Substitutions in a nanobody modelled against a ChsH2 OB-fold domain protein

A lone arginine stands out among the mostly uncharged strand and loop residues of the site examined here. The target is a ChsH2 C-terminal OB-fold domain-containing protein from Terriglobia, possibly one domain of a longer chain, and the binder is a 120-residue nanobody. All structures and outcomes are computed by structure prediction, and none is measured in an assay.

Target sequence: MTGTVYTETTIYSPPEAFAGEAPYQLAIIHLDSGIRLTARIHGDPVRIGDRVALDEVHNSIHYFRKANLEVSHEHDPPRD

Starting binder: EVQLVESGGGLVQAGGSLRLSCAASGFTISNANATWYRQAPGKEREWVAAIDPDGKTNYADSVKGRFTISRDNSKNTVYLQMNSLKPEDTAVYYCNVIVVLSDGRLGEYWGQGTQVTVSS

Folding the sequences together gives this model.
Amino acid sequence: MTGTVYTETTIYSPPEAFAGEAPYQLAIIHLDSGIRLTARIHGDPVRIGDRVALDEVHNSIHYFRKANLEVSHEHDPPRD
Amino acid sequence: EVQLVESGGGLVQAGGSLRLSCAASGFTISNANATWYRQAPGKEREWVAAIDPDGKTNYADSVKGRFTISRDNSKNTVYLQMNSLKPEDTAVYYCNVIVVLSDGRLGEYWGQGTQVTVSS
């Protein structure tokens, strides 16, 4: 599952009950399928226009990371 | 003012039902990702249910078939219908919403939580 970062925002100050999770980067991913998906970012921060791939799904949160460009088909399969 | 307000918690007997509400003001939830979490005393926060912008729902195995997450765009509110409640459902329930803001950036909002207590 791959796509392009449509927009992103880094969260520094979540509610106190969740402070141990900060900072984290949120993103909207424009999937190659045409669907927009809200995700968190694992690894290096992303910017608008970066290519990203699904890393994992945890508690219905999709986590994406920067994709190294690979030789792949137009119809990339889901990683799960 | 931007707000996310949970309500609908309370004390209920086992086997009973509650509907939690997560009402948003100052922003629109029609294209938001919404997630319910819960946390019992001394335990880690547990994911419960989620609804994405397309209306696709997902549930934790522990609540599947008993809980239903939904969204009413006309009321700008996300709901969690909880049926067949058990004492182990006792927790503070938190609503999380992620939305695209008018400037194209993302907002993440949390409610302060609503207590659900299920008595045997």

Numbering is sequential along each chain and follows no antibody scheme. At the start, the binder's CDR3 lies against target Thr7, Thr9, Tyr24 and Leu26 to Ile28, while its CDR1 and CDR3 both meet target Thr38. Framework residues touch target Pro15, Phe18, Glu21, Asn59 and Ser60. Every substitution is made in the binder, and each design is compared with the parent sequence, meaning the best one so far.

1. The design has threonine in place of Asn33 (CDR1) and tyrosine in place of Arg105 (CDR3). Asn33 hydrogen-bonds to and rests against target Thr38, while Arg105 only grazes target Thr7 and Thr9. The predicted effect of the pair is weaker binding. The variant cannot be placed reliably on the target, so contacts offer no explanation and neither substitution can be singled out. The starting sequence remains the parent.

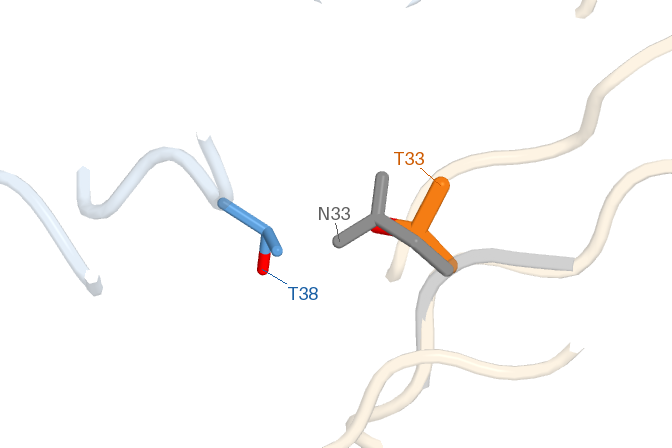
Threonine in place of Asn33 near target Thr38, with the variant laid onto the earlier design's pose, the old side chain in gray, the new one in orange and target residues in blue. Throughout, dashed lines are the polar contacts of just the one model drawn; only those that persist from model to model count as bonds in the text.

2. The design has glutamate in place of Asn33 and isoleucine in place of Val100 (CDR3). Asn33 contacts target Thr38, and Val100 just reaches target Ile28. Relative to the parent sequence, the pair is predicted to favor complex formation. Glu33 keeps a hydrogen bond to Thr38, and Ile100 packs against target Tyr6, Thr7 and Ile28. The extra carbon of isoleucine plausibly fills a nonpolar gap, although its share of the gain is not isolated. Both substitutions are carried forward.

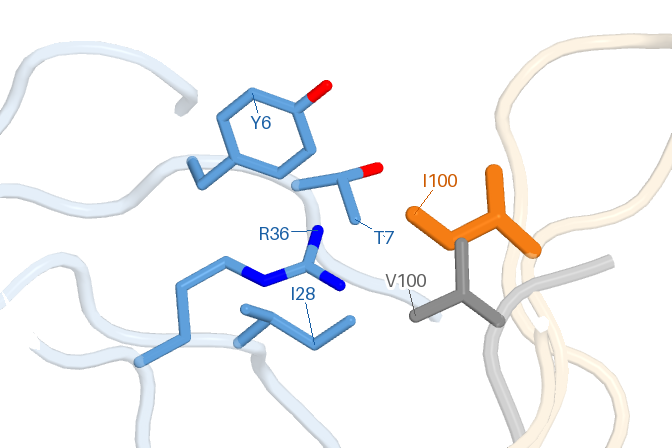
Isoleucine in place of Val100, with target Tyr6, Thr7, Ile28 and Arg36.

3. The design has valine in place of Glu33, which hydrogen-bonds to target Thr38, and leucine in place of Asn58 (CDR2), which has no consistent partner. Its computed binding is judged about equivalent to that of the parent sequence. Val33 lies against target Ile28, Arg36 and Thr38, and Leu58 against target Leu37. Binder Trp47 gains contact with target His62, and binder Asp52 with target Ile35 and the Arg36 backbone. These additions may only offset the lost hydrogen bond, and neither substitution is kept.

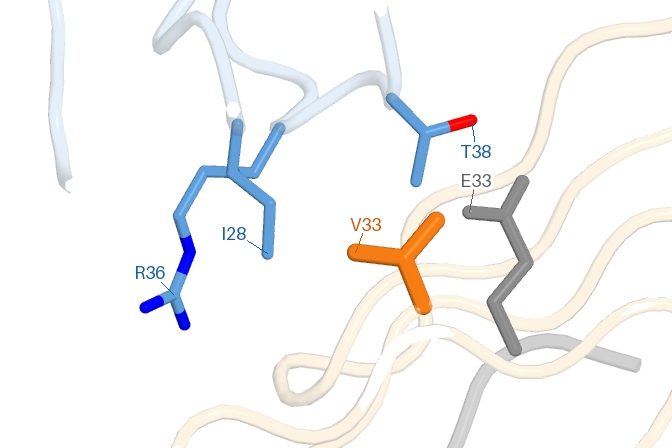
Valine in place of Glu33, with target Ile28, Arg36 and Thr38.

4. The design has valine in place of Glu33, the hydrogen-bond partner of target Thr38, and valine in place of Ile98 (CDR3), which rests on target Leu26 and Thr38. With this pair, predicted affinity rises, and the binder shifts on the target. Val33 meets target Ile28, Arg36 and Leu37, and Val98 adds Ile28 to the earlier contacts at its position. In the framework, Tyr37 reaches target Ser60 and Ile61, and the Arg45 backbone hydrogen-bonds to target Asn59. Two compact side chains may let the surfaces settle together more closely. Both enter the parent sequence.

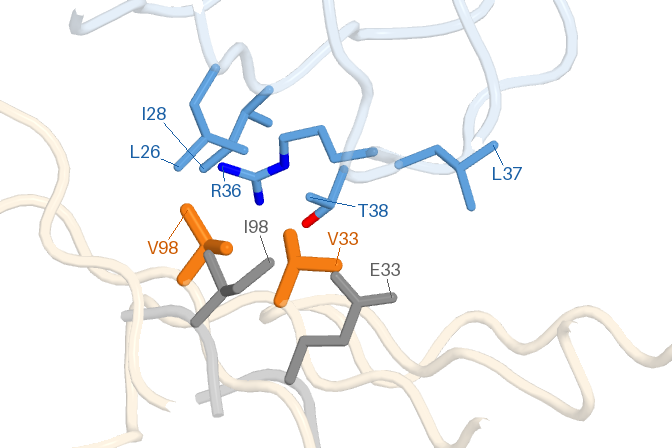
Valine in place of both Ile98 and Glu33, with target Leu26, Ile28, Arg36, Leu37 and Thr38.

5. The design has glutamine in place of Val33, which sits against target Ile28, Arg36 and Leu37. It is expected to bind more loosely than the parent sequence. Gln33 packs only against target Thr38, and binder Arg45, Trp47 and Asp52 lose their packing with target Ser60, His62 and Ile35, respectively. A longer, polar side chain probably fits poorly in the space that valine occupies in this pose. Val33 stays.

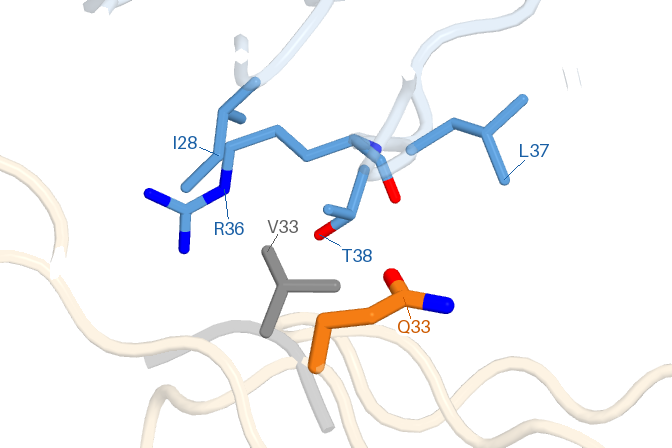
Glutamine in place of Val33, with target Ile28, Arg36, Leu37 and Thr38.

6. The design has isoleucine in place of Lys56 (CDR2), which lies against target Ile35 and hydrogen-bonds to the backbone of target Gly34. The binder bearing it is predicted to hold the target about as well as the parent sequence does. Ile56 covers Gly34 and Ile35 without the hydrogen bond, while binder Arg45 loses its backbone bond to target Asn59 and binder Val98 leaves target Leu26. Nonpolar contact seems able to stand in for the lysine's interactions. Lys56 is retained.

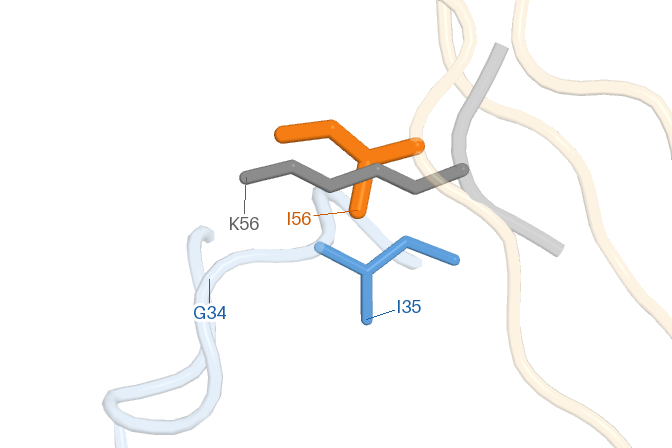
Isoleucine in place of Lys56, with target Gly34 and Ile35.

7. The design has leucine in place of Asn58, which now brushes target Ile35. The predicted effect is much stronger binding. Leu58 makes only light contact with target Leu31, Ile35 and Leu37, and the bond from the binder's Arg45 backbone to target Asn59 disappears. All three neighbors of Leu58 are aliphatic, so leucine presumably suits them better than an amide does, but such light contact does not explain the size of the gain. The same substitution, paired with Val33, brings no net gain in design 3, suggesting that its value depends on the surrounding sequence or pose. Leu58 is carried forward.

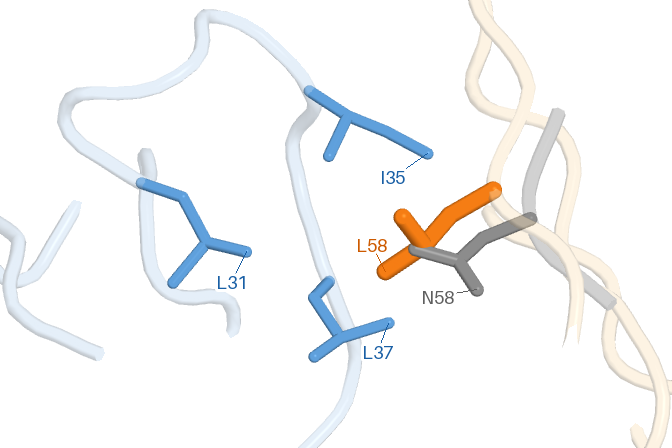
Leucine in place of Asn58, with target Leu31, Ile35 and Leu37.

8. The design has serine in place of Lys56 and glutamate in place of Leu58. Lys56 packs against target Gly34 and Ile35 and bonds to the Gly34 backbone, while Leu58 skims target Leu31, Ile35 and Leu37. Relative to the parent sequence, the pair is predicted to disfavor complex formation. Ser56 retains only Ile35, which Glu58 scarcely reaches. Either reduced coverage at position 56 or a charge beside the aliphatic patch could be responsible. Neither substitution is kept.

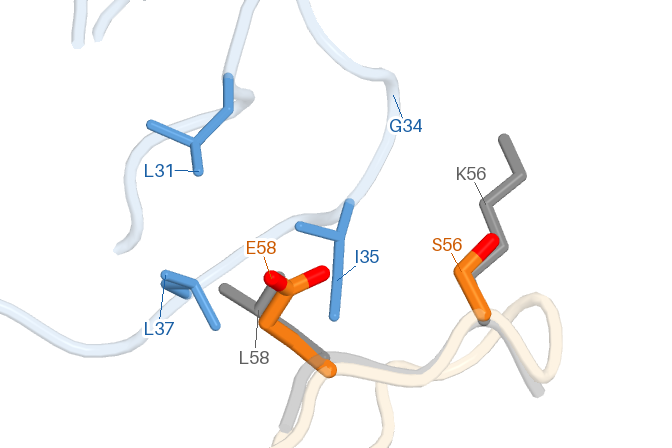
Serine in place of Lys56 and glutamate in place of Leu58, with target Leu31, Gly34, Ile35 and Leu37.

9. The design has tyrosine in place of Asp52 (CDR2) and leucine in place of Asn96 (CDR3). Asp52 fits against target Ile35 and Arg36 and hydrogen-bonds to the Arg36 backbone, whereas Asn96 has only marginal contact with target Thr38. Computed binding is judged far worse than that of the parent sequence, and no dependable arrangement of the complex emerges. A bulky ring may be unable to take over the aspartate's close polar contact, though Leu96 may also contribute. The parent sequence is unchanged.

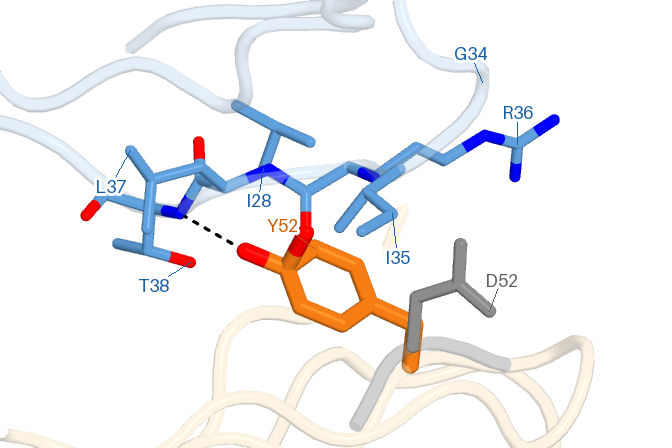
Tyrosine in place of Asp52, with target Ile28 and the stretch from Gly34 to Thr38.

10. The design has tyrosine in place of Ile100, which in the parent sequence rests on target Tyr6 and Thr7. With this substitution, predicted affinity falls. Tyr100 keeps Thr7 but loses Tyr6, which suggests that a long, flat ring fits this spot less well than a branched aliphatic side chain. Ile100 stays.

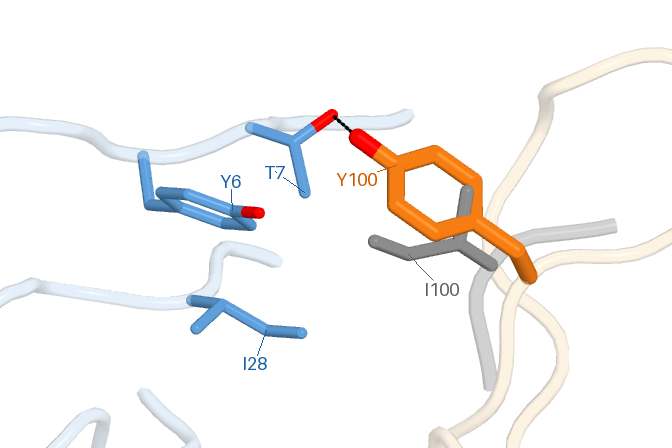
Tyrosine in place of Ile100, with target Tyr6, Thr7 and Ile28.

11. The design has isoleucine in place of Val33, the neighbor of target Ile28, Arg36 and Leu37. It is expected to bind more loosely than the parent sequence. Ile33 keeps Ile28 and Arg36 but loses Leu37. Binder Leu58 and Trp110 gain packing with target Leu37 and Pro15, respectively, but binder Arg45 loses its hydrogen bonds to target Ser60 and the Asn59 backbone. Even one added carbon may be enough to unseat the framework. Valine is retained.

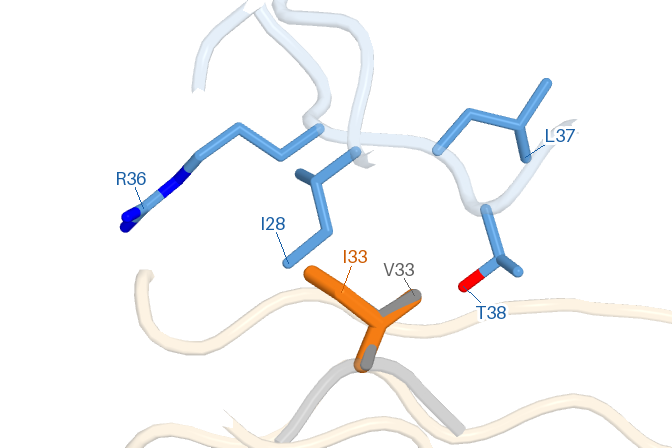
Isoleucine in place of Val33, with target Ile28, Arg36, Leu37 and Thr38.

12. The design has threonine in place of Val98 and aspartate in place of Glu108 (CDR3). Val98 touches target Leu26, Ile28 and Thr38, and Glu108 touches Leu26. The binder bearing both is predicted to hold the target about as well as the parent sequence does. Thr98 gives up Leu26 but adds a hydrogen bond to Thr38, and Asp108 still reaches Leu26. Threonine has nearly the shape of valine, so this may be an even trade of packing for a polar bond. Neither substitution is adopted.

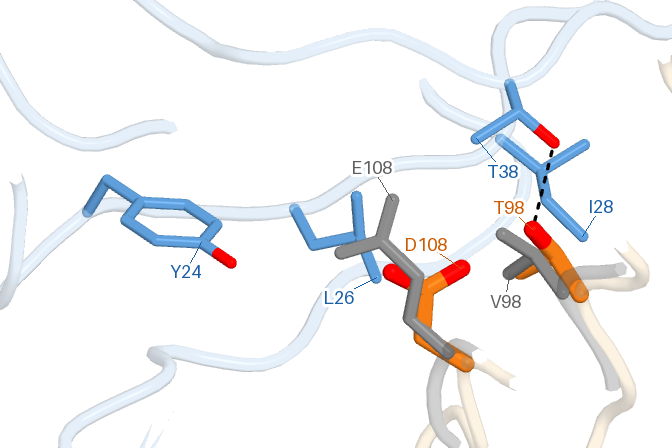
Threonine in place of Val98 and aspartate in place of Glu108, with target Tyr24, Leu26, Ile28 and Thr38.

13. The design has tyrosine in place of Ile100 and tryptophan in place of Leu106 (CDR3). Ile100 contacts target Tyr6 and Thr7. Leu106 nestles among target Thr7, Glu8, Thr9, Leu26, Ala27 and Ile28, and its backbone hydrogen-bonds to Thr9. The expected effect is much weaker binding. Tyr100 touches Thr7 and Ile28, while Trp106 reaches only Thr9 and Leu26 and lacks the backbone bond. Binder Glu108 leaves Leu26, though binder Leu58 gains packing with target Leu37. The loss exceeds that with Tyr100 alone, so tryptophan is probably too large for the leucine's niche. Both are discarded.

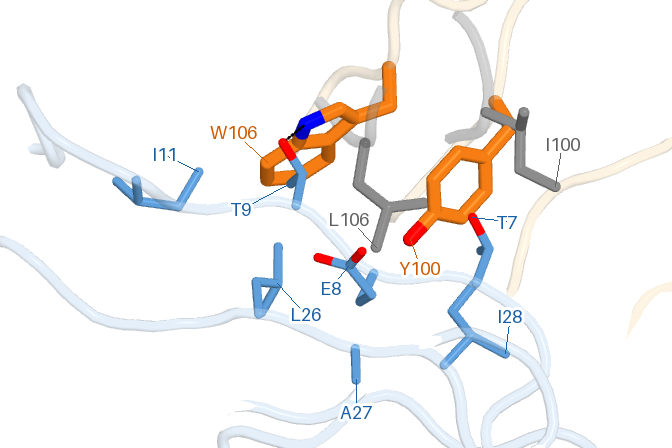
Tryptophan in place of Leu106 and tyrosine in place of Ile100, with target Thr7 to Thr9, Ile11 and Leu26 to Ile28.

14. The design has aspartate in place of Leu58, which lightly touches target Leu31, Ile35 and Leu37. Relative to the parent sequence, it is predicted to disfavor complex formation. Asp58 keeps only faint contact with Ile35. Together with designs 7 and 8, this suggests that the patch prefers a nonpolar partner to an amide or a carboxylate. Leu58 stays.

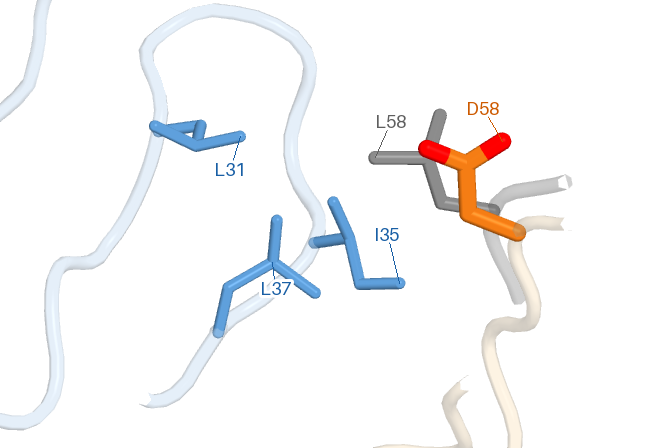
Aspartate in place of Leu58, with target Leu31, Ile35 and Leu37.

15. The design has leucine in place of Gly107 (CDR3), which makes no lasting contact with the target. Its computed binding is judged better than that of the parent sequence. Leu107 also stays clear of the target, and binder Val33 and Ile100 lose packing with target Leu37 and Thr7, respectively, so the contacts do not account for the gain. One possibility is that replacing a flexible glycine steadies the loop beside Leu106. Leu107 is carried forward.

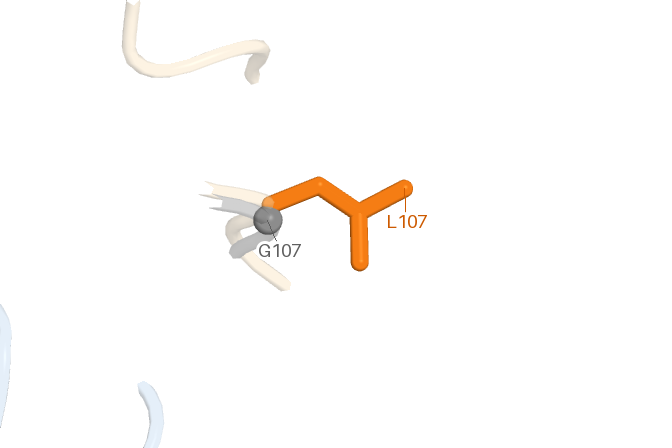
Leucine in place of Gly107, with no target residue close enough to be drawn.

16. The design has arginine in place of Asn31 (CDR1) and serine in place of Asp52. Asn31 grazes target Arg36, while Asp52 packs against target Ile35 and Arg36 and bonds to the Arg36 backbone. With this pair, predicted affinity falls sharply. Arg31 finds no stable partner, Ser52 keeps only packing with Arg36, and binder Asp54 loses its salt bridge to that residue. Removing a negative charge and adding a positive one near the target arginine probably undermines this part of the interface, though the two effects cannot be separated. Neither substitution is kept.

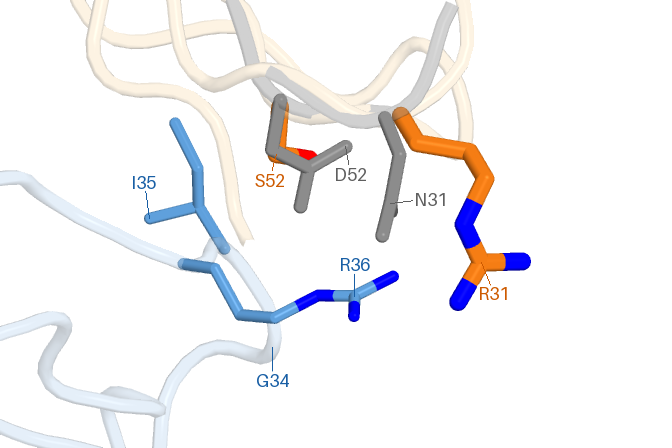
Serine in place of Asp52 and arginine in place of Asn31, with target Gly34, Ile35 and Arg36.

17. The design has lysine in place of Pro53 (CDR2) and phenylalanine in place of Leu106. Pro53 leans on target Arg36, and Leu106 sits between target Thr7 to Thr9 and Leu26 to Ile28, with its backbone bonded to Thr9. The variant is expected to bind far more loosely than the parent sequence, and its position on the target is uncertain. Lysine may repel Arg36 and phenylalanine may overfill the niche, but neither is tested alone. The parent sequence stands.

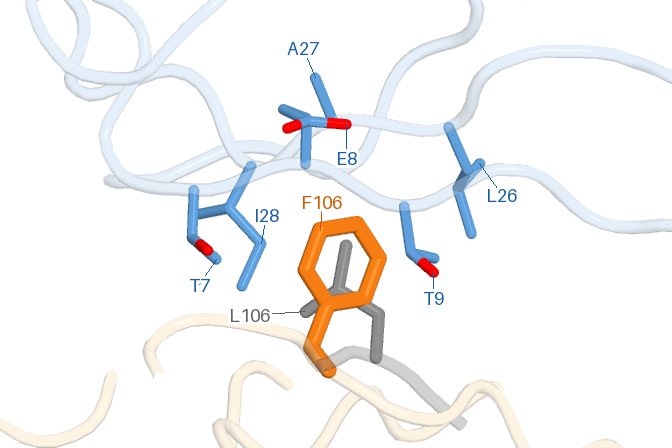
Phenylalanine in place of Leu106, with target Thr7 to Thr9 and Leu26 to Ile28.

The best sequence overall is design 15, which differs from the start by Val33, Leu58, Val98, Ile100 and Leu107. It is predicted to bind far better than the starting binder, and its interface is modelled with confidence.

Final binder: EVQLVESGGGLVQAGGSLRLSCAASGFTISNAVATWYRQAPGKEREWVAAIDPDGKTLYADSVKGRFTISRDNSKNTVYLQMNSLKPEDTAVYYCNVVVILSDGRLLEYWGQGTQVTVSS

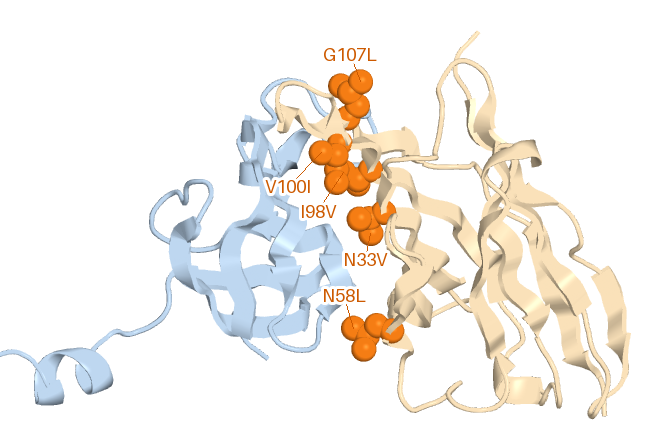
The whole final complex, with the target in pale blue, the binder in pale orange and the side chains that differ from the start as orange spheres.

On the target strands bearing Tyr6 to Thr9 and Leu26 to Ile28, the predictions favor an aliphatic CDR3 surface. Binder Leu106 is at its center, Ile100 and Val98 lie alongside, and the backbones of Gly104 and Leu106 bond to target Thr7 and Thr9. Around target Arg36 they favor keeping binder Asp52, Pro53 and Asp54, with a compact valine at position 33. Leucine is preferred at position 58, facing the target's aliphatic patch around Leu37, and at position 107, away from the target. Binder framework residues Tyr37, Arg45 and Trp47 meet target Asn59 to His62, and Trp110 meets target Phe18.

Isoleucine at position 56 appears tolerated, as does threonine at 98 paired with aspartate at 108. The predictions argue against tyrosine at 100, glutamine or isoleucine at 33 and an acidic residue at 58. On the evidence of paired substitutions only, they also discourage aromatic rings at 106, replacement of Asp52 and added positive charge near target Arg36.